The target is a CHRD domain-containing protein from Acetobacteraceae, or possibly one domain of it.

Target sequence: MLRRFPLLASLSVLAFGAGAVDAHAEIVRLHGRFVAEHGATEVVKGGVKATLDTSSDTLKYRIHYSGLSGAVMVAHLHGPADEGQDAGVLVPIPGPYVGHLKGTLTLTPDQVKDVLDGKTYVNLHTAEHKDGEARAQLVH

Starting minibinder sequence: MTVEEQIEELMKRIKMVYTVGKESIQEDIDELFELVNEFLKNGTEELLKDIEEQMENIVIATEYVPQLLQQDMEKLLEKIKELQ

A model of the two together, with the target as the first chain:
Amino acid sequence: MLRRFPLLASLSVLAFGAGAVDAHAEIVRLHGRFVAEHGATEVVKGGVKATLDTSSDTLKYRIHYSGLSGAVMVAHLHGPADEGQDAGVLVPIPGPYVGHLKGTLTLTPDQVKDVLDGKTYVNLHTAEHKDGEARAQLVH
Amino acid sequence: MTVEEQIEELMKRIKMVYTVGKESIQEDIDELFELVNEFLKNGTEELLKDIEEQMENIVIATEYVPQLLQQDMEKLLEKIKELQ
Repeated sequence: MLRRFPLLASLSVLAFGAGAVDAHAEIVRLHGRFVAEHGATEVVKGGVKATLDTSSDTLKYRIHYSGLSGAVMVAHLHGPADEGQDAGVLVPIPGPYVGHLKGTLTLTPDQVKDVLDGKTYVNLHTAEHKDGEARAQLVH
Repeated sequence: MTVEEQIEELMKRIKMVYTVGKESIQEDIDELFELVNEFLKNGTEELLKDIEEQMENIVIATEYVPQLLQQDMEKLLEKIKELQ
């Protein structure tokens, strides 16, 4: 057998004897549909499709949305929280906000754990709902 | 912000939403066609589901652009009238 490094860094032996391998990247597919939050009454459509790569701690996402009260001003990944609970910003999601967002976020190990635990959500902020108008909890 | 600055911001957003929104939808369509080409080579139920989701996403994004443009154009006219 093989190799290195899931992690670690610090651990030694757990402890290989040695011959070799690929450390399979674990690819976790996640999704969530937008629902209104914070008293919003518009009928939002769309959601988030995402892929977490635990070998690189990256979250690749695609987000589509329509039916908001106006322009999206800001978008974030938030956590840790269950549905119905608010949490702080983990990572901003850049614009431009034209009904379609895509990109890749690099996460910390704690944030990766929050994503895997289903404790993160994407939200969209508008001028009418500065605390957030639409929210998609990311789940496996 | 002054009324004039609000007008300028609306003008910039109207142009940005049209131009960037169109480009983003074109990218989504290109990706749909890549999925279709993969399906033609070796179609799976998973790939068919990805195609259906991409089609839905394209429809959602195409609804956003005209909605926001209409809202911003109405706001622009209102702000212009405030200068009368």

All structures and binding effects described here are computer predictions, not measurements.

Round 1 makes the swaps Q67R/Q71R in helix 2 of the starting binder, which serves as the reference until a variant beats it. Gln67 hydrogen-bonds to the backbone of target Gly67 and Leu68, while Gln71 only grazes the same loop. Modelled in complex with the target, the variant is seemingly a weaker binder and is dropped. Binder Arg71 bonds to the backbone of target Leu68 and Ser69, but Arg67 finds no lasting partner, and binder Ser24 loses its bond to target His100. The new bonds apparently do not repay those lost.

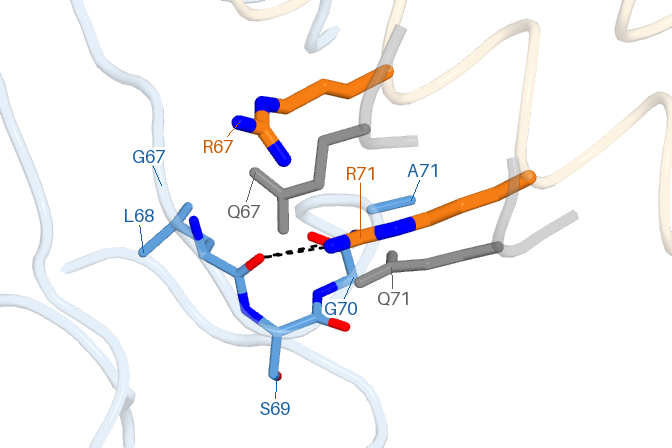
Q67R/Q71R beside target Gly67 to Ala71, with old side chains in gray, new ones in orange and target residues in blue. Here and below, any dashes link polar atoms that lie close in one sampled model; some don't hold up in repeat predictions, and the text doesn't count them.

Round 2 tries S24N/Q71S. Ser24, in helix 1, rests against target His100 and hydrogen-bonds to it through the backbone; Gln71 is at the rim of the interface. In silico, affinity is on par with the reference, which stays. Asn24 keeps the contact without the bond, Ser71 makes no regular contact, and binder Glu31 loses its salt bridge to target Lys102. These losses seem affordable.

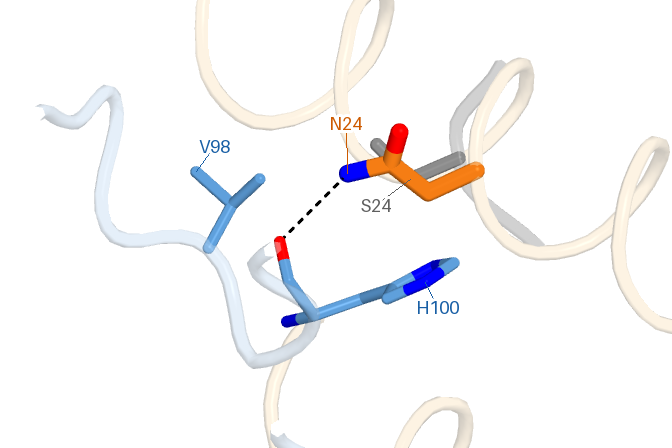
S24N with target Val98 and His100.

Round 3 shortens two acidic side chains with E27D/E63D. Binder Glu27 and Glu63 form salt bridges with target Lys102 and Lys45, respectively. The pair likely makes a much looser binder, and no reliable complex is predicted, so it is discarded. Aspartate keeps the charge with one less methylene group, suggesting that reach matters at one or both sites.

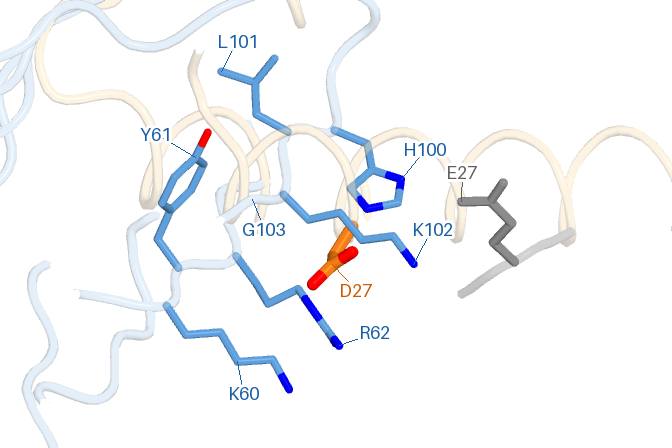
E27D laid onto the reference pose, near target Arg62, His100 and Lys102.

Round 4 tests R13W/Y64K. Binder Arg13 leans on target Ala71, and Tyr64 lies across target Tyr65, Ser66, Val98 and Gly99. The variant is expected to bind far less avidly than the reference and is rejected. No dependable binding mode emerges. Lysine may bring an unpaired charge into an uncharged patch, or tryptophan may be too bulky; the two effects cannot be separated.

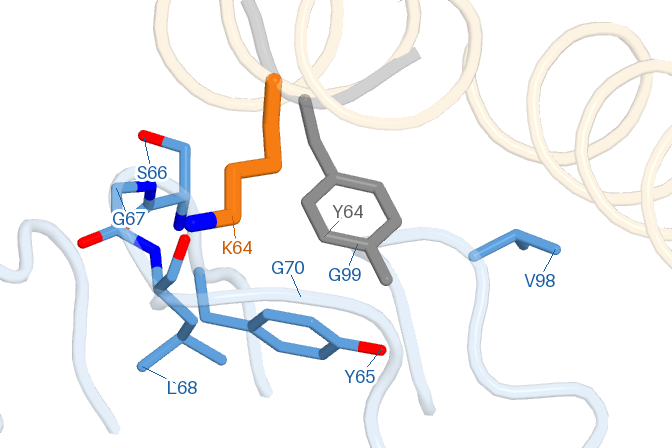
Y64K laid onto the reference pose, near target Tyr65, Ser66, Val98 and Gly99.

Round 5 combines K49F/Y64N in helix 2. Binder Lys49 has no regular partner, and Tyr64 covers the target loops around Tyr65 and Gly99. Predicted affinity increases, and this variant becomes the reference. Phe49 stays clear of the target, while Asn64 hydrogen-bonds to the backbone of target Tyr65 and Gly99. The binder repositions: its Val17 meets target Val98 and its Ser24 bonds to both the backbone and side chain of target His100, although the contact between its Val20 and target Pro96 is lost. A smaller residue at 64 may let the helices settle better, but neither swap is tested alone.

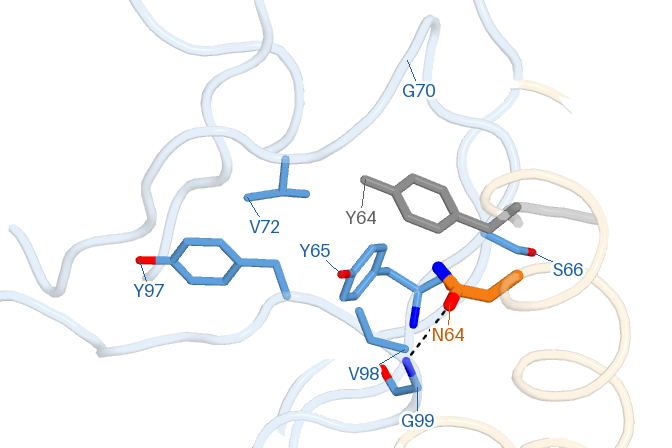
Y64N among target Tyr65, Ser66, Val98 and Gly99.

Round 6 introduces Q54M/N57H. Binder Gln54 makes no lasting contact, and Asn57 sits against target His64. In the modelled complex, the variant appears to be a much weaker binder and is not kept. Met54 reaches target Lys102 and His57 touches target Arg62, but the binder moves, and its Ser24 and Glu27 both lose hydrogen bonds to target His100. The larger side chains may pull helix 1 out of register, a cost that new salt bridges elsewhere do not offset.

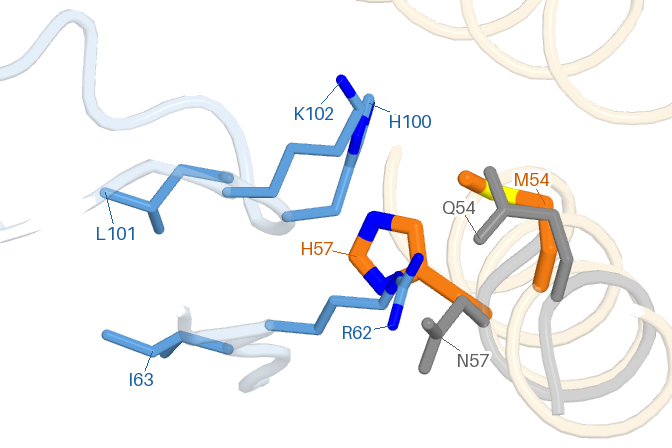
Q54M/N57H near target Arg62, His100 and Lys102, with the old binder laid onto the new pose.

Round 7 makes A61N/K81E. Binder Ala61 only brushes target His64, and Lys81 is away from the interface. In silico, affinity improves, and both swaps are carried forward. Asn61 nestles against target His64 and Gly99 and hydrogen-bonds to the backbone of His100, while Glu81 has no partner. A few contacts lapse, including that of binder Met16 with target Pro96. Asparagine plausibly fills space that alanine leaves open, though the charge reversal at 81 could also help against this lysine- and arginine-rich surface.

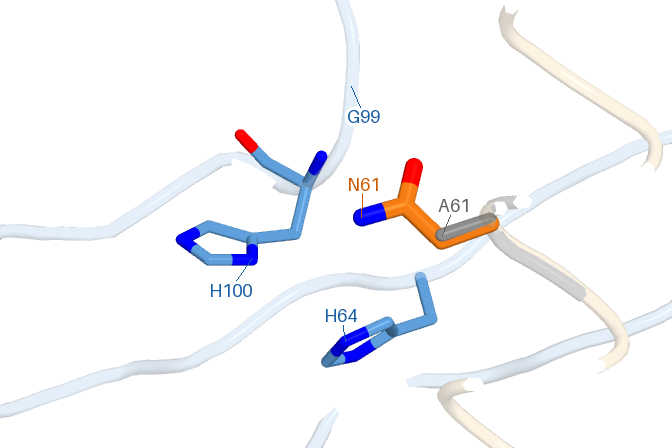
A61N with target His64, Gly99 and His100, the old binder laid onto the new pose.

Round 8 tests F49W/E52Y, at two helix 2 positions with no persistent target contact. The swaps are predicted to make the binder much looser, so the reference stands. Neither new ring engages the target, yet the binder shifts: its Arg13 and Met16 gain contacts along target Pro96 to Val98, while its Ser24 and Glu27 lose hydrogen bonds to target His100. That loss echoes round 6, but the contacts do not explain the movement.

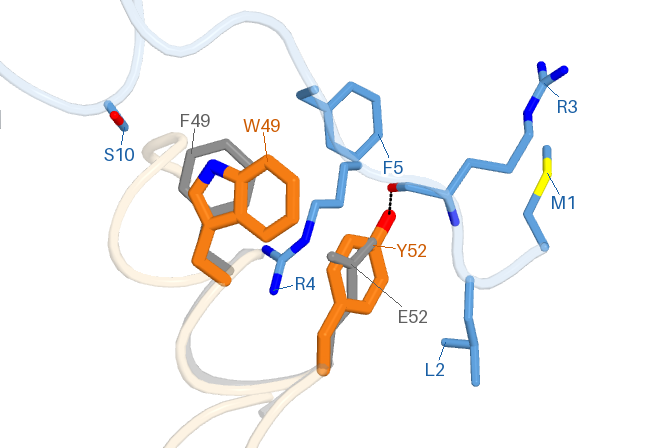
F49W/E52Y with target Met1 to Phe5 and Ser10, the old binder laid onto the new pose.

Round 9 tries F49K/N64L/Q70E. Of the three binder residues, only Asn64 engages the target, touching Tyr65 and bonding to its backbone. By prediction, the variant should bind about as avidly as the reference, which is retained. Leu64 lies against target Tyr65 and Gly99, and Lys49 and Glu70 have no partners. Nonpolar contact can apparently stand in for the hydrogen bond at 64, and phenylalanine at 49 looks dispensable.

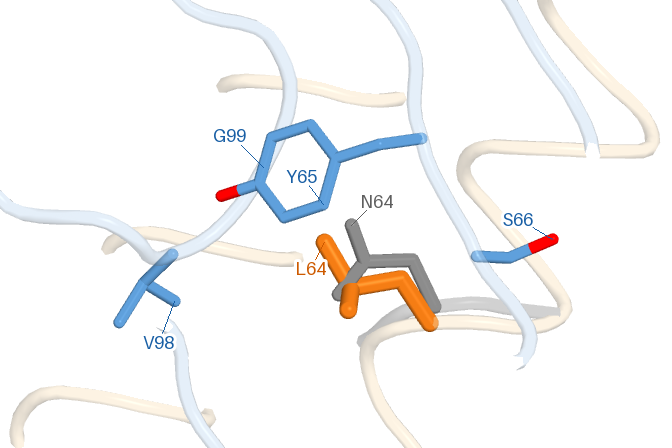
N64L with target Tyr65, Ser66, Val98 and Gly99.

Round 10 pairs Q6E/M16F in helix 1. Gln6 is off the interface, and Met16 touches target Val98. Computed affinity roughly matches the reference, and the variant is set aside. Phe16 spans target Pro96 and Val98, while Glu6 contacts nothing on the target. The ring fits this nonpolar patch without any evident benefit.

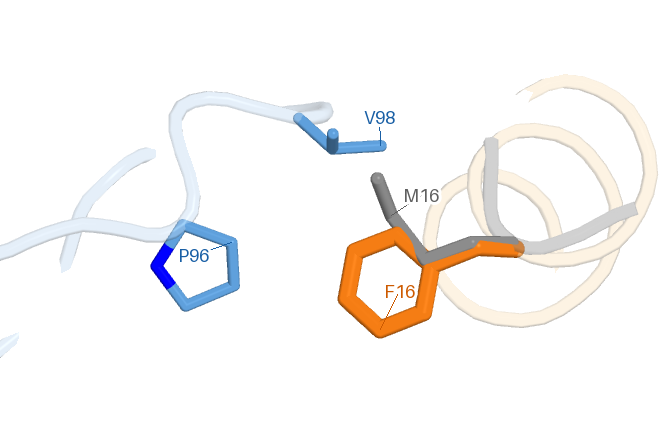
M16F beside target Pro96 and Val98.

Round 11 makes M16F/T62I/P66L. Binder Met16 again starts against target Val98; Thr62 and Pro66, in helix 2, have no regular target contacts. Modelled with the target, the variant is seemingly a stronger binder and becomes the reference. Phe16 rests on target Pro96, and binder Asn64 now touches target Gly99 and bonds to its backbone. Ile62 and Leu66 stay off the interface. Since M16F brings no gain in round 10, these two may act indirectly: replacing proline, in particular, could steady the helix around binder Asn64.

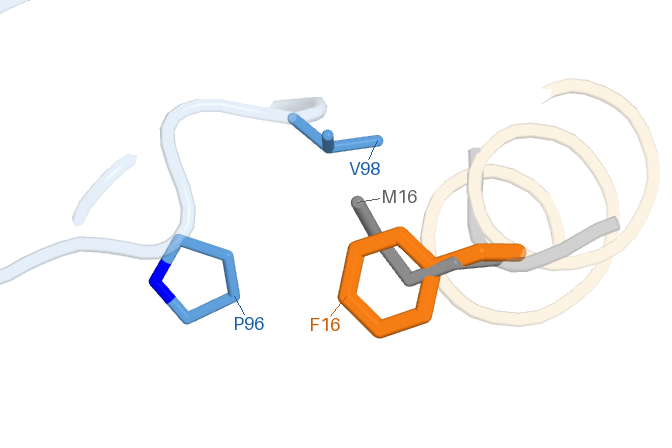
The M16F swap with target Pro96 and Val98.

Round 12 tests G21V/E53Y. Binder Gly21 skims target Val98, and Glu53 lies along target Lys49 in a salt bridge. In silico, affinity declines sharply, and the reference is unchanged. Val21 adds little contact, Tyr53 touches the lysine without pairing its charge, and binder Asn64 loses its bonds to the backbone of target Tyr65 and Gly99. The missing salt bridge, crowding by valine, or both could be responsible.

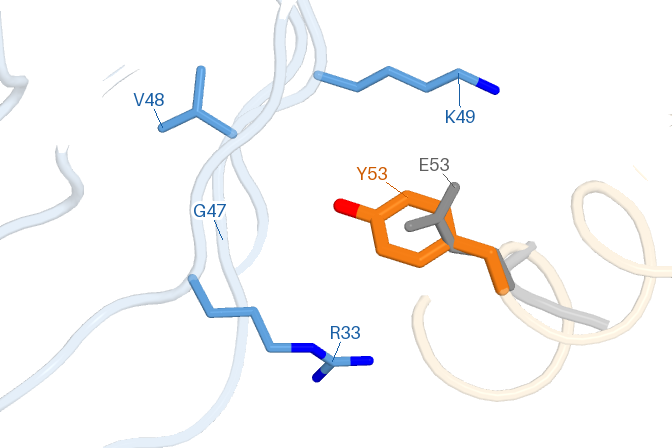
E53Y near target Arg33, Gly47, Val48 and Lys49.

Round 13 combines V17P/D50Y/E56H. Binder Val17 touches target Val98, while Asp50 and Glu56 form salt bridges with target Lys49 and Arg33, respectively. The swaps likely give a far looser binder, with no trustworthy complex predicted, and are abandoned. Proline may distort helix 1, and two acidic partners for the target's basic strands vanish at once, so no single cause can be assigned.

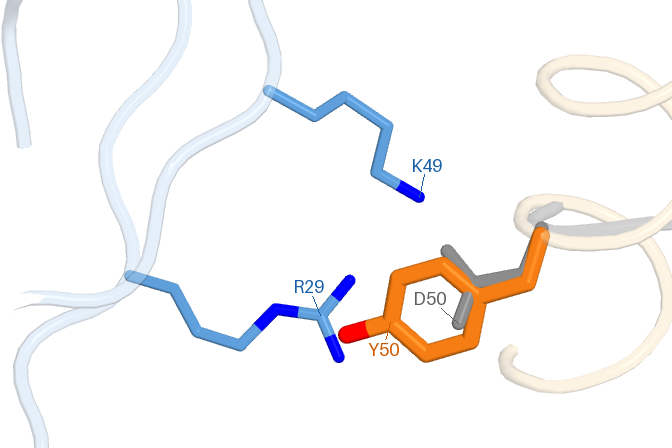
D50Y laid onto the reference pose, with target Arg29 and Lys49.

Round 14 makes I60Q/E63N/Q67D. Binder Ile60 fits among target Lys45, His64, Tyr65 and Ser66; Glu63 pairs with target Lys45 and bonds to Ser66; and Gln67 bonds to the backbone of target Leu68. The variant is expected to bind less avidly and is dropped. Gln60 retains only the lysine contact, and Asn63 and Asp67 hardly reach the target. Lost nonpolar contact at 60 and shorter reach at 63 and 67 are all plausible costs.

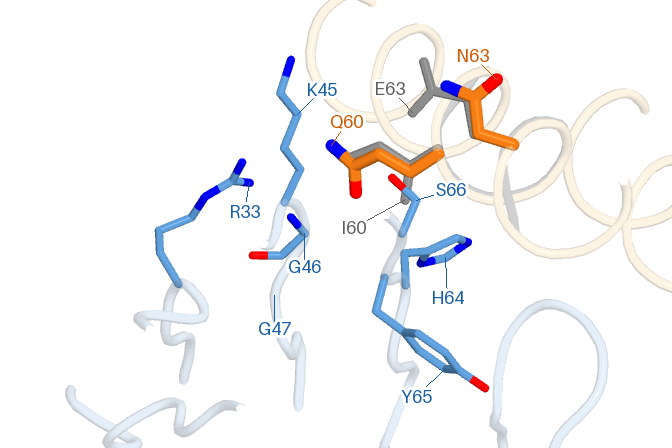
I60Q/E63N near target Lys45, His64, Tyr65 and Ser66.

Round 15 trims two side chains with L68V/Q71G. Binder Leu68 touches target Ala71 and Val98, and Gln71 grazes target Ser69 to Ala71. Predicted affinity is about level with the reference, which stays. Val68 makes only faint contact and Gly71 nothing lasting, while binder Asn61 and Asn64 pick up bonds to target His100 and Tyr65, respectively. This edge of the interface seems forgiving of smaller residues.

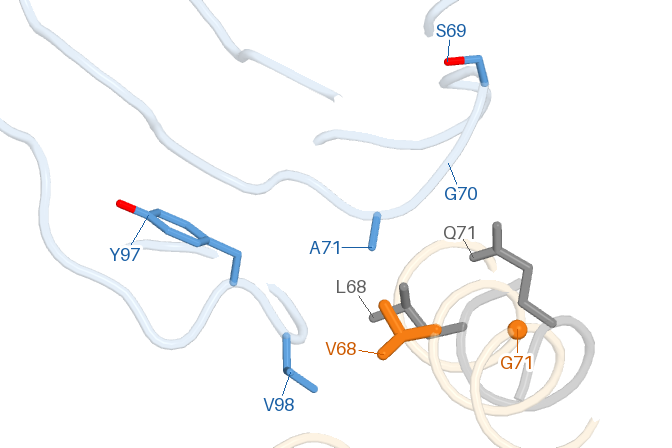
L68V/Q71G with target Ser69 to Ala71, Tyr97 and Val98.

Round 16 tries E53D/E63Q. Binder Glu53 pairs with target Lys49, and Glu63 engages target Lys45 and Ser66. In the model, the variant is seemingly no different as a binder and is not adopted. Asp53 preserves its salt bridge; Gln63 gives up its own but keeps the bond to target Ser66. Together with rounds 3, 12 and 14, this suggests that charge matters more at 53 and length more at 63.

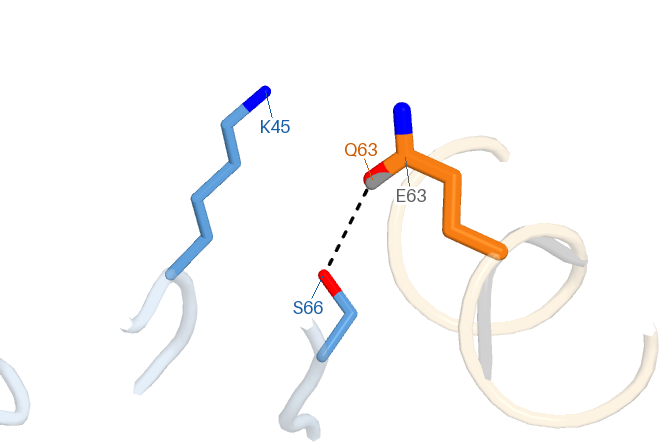
E63Q with target Lys45 and Ser66.

Round 17 tests S24R/E31D/I60P. Binder Ser24 hydrogen-bonds to target His100, Glu31 pairs with target Arg62, and Ile60 contacts target Lys45 and His64 to Ser66. In silico, affinity declines, so the reference holds. Arg24 bonds to the backbone of target Pro96, Val98 and His100, and Asp31 keeps the salt bridge. Pro60, however, touches only target Tyr65, and binder Asn64 loses its bond to that residue. Proline is the likeliest culprit, as it offers less surface and can kink a helix.

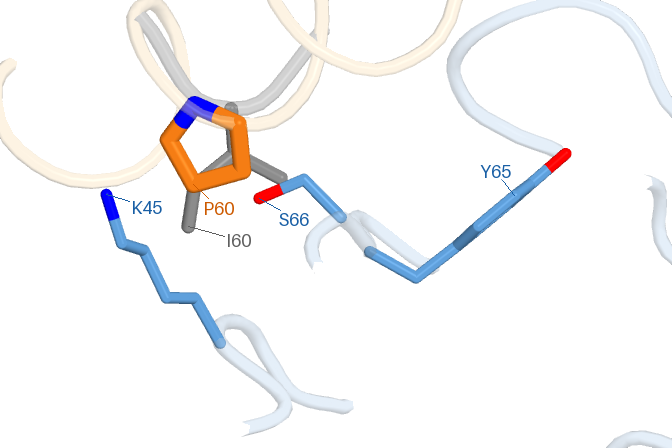
I60P with target Lys45, Tyr65 and Ser66, the old binder laid onto the new pose.

Round 18 makes E31D/N64H. Binder Glu31 pairs with target Arg62, and Asn64 touches target Tyr65 and Gly99, bonding to the backbone of both. The swaps likely leave predicted binding neither tighter nor looser, and the reference stays. Asp31 maintains the salt bridge. Binder His64 keeps the bond to target Gly99 and spreads over target Tyr65, Ser66 and Val98, apparently trading a hydrogen bond for broader contact.

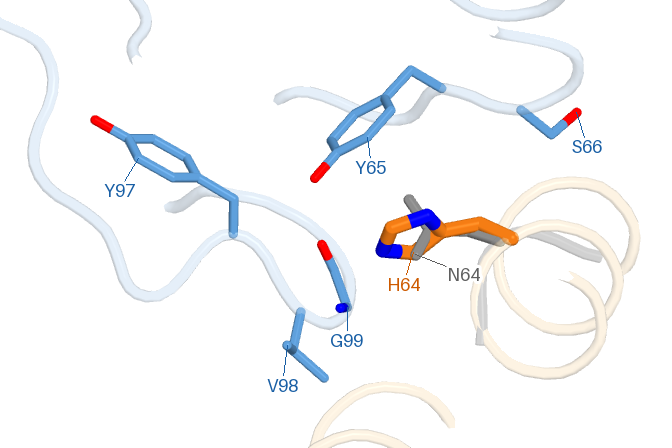
N64H with target Tyr65, Ser66 and Tyr97 to Gly99.

The best design overall is the round 11 variant, which carries M16F/K49F/A61N/T62I/Y64N/P66L/K81E. It is predicted to bind far better than the starting design, through a confidently modelled interface.

Final sequence: MTVEEQIEELMKRIKFVYTVGKESIQEDIDELFELVNEFLKNGTEELLFDIEEQMENIVINIENVLQLLQQDMEKLLEKIEELQ

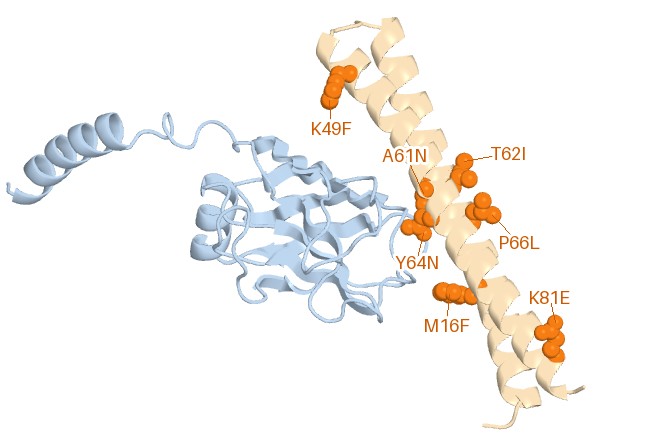
The final complex, with the target in pale blue, the binder in pale orange and side chains that differ from the start as orange spheres.

For this target, the predictions favor a binder centred on His64 to Ser66 and Val98 to His100. Helix 2 covers that site with nonpolar Ile60, Asn61 to meet the target backbone, and a medium-sized, uncharged residue at 64, where asparagine, leucine and histidine all serve. Helix 1 holds target His100 through Ser24, Glu27 and Asp28, and covers target Pro96 and Val98 with nonpolar residues at 16, 17 and 20.

Around this core, the models favor acidic binder residues facing the target's basic ones: 27 with Lys102, 31 with Arg62, 46 with Arg29, 50 and 53 with Lys49, and 56 with Arg33. Aspartate suffices at binder positions 31 and 53, whereas 63 appears to need the length of glutamate or glutamine and 67 is best left as glutamine. Positions 68 and 71 tolerate small residues.

The swaps to avoid, all judged in combination with others, are prolines in the contacting helices, loss of the acids facing target Lys49 and Arg33, a polar residue at binder position 60, lysine at 64, and added bulk at 49, 52, 54 or 57 that may dislodge helix 1 from target His100.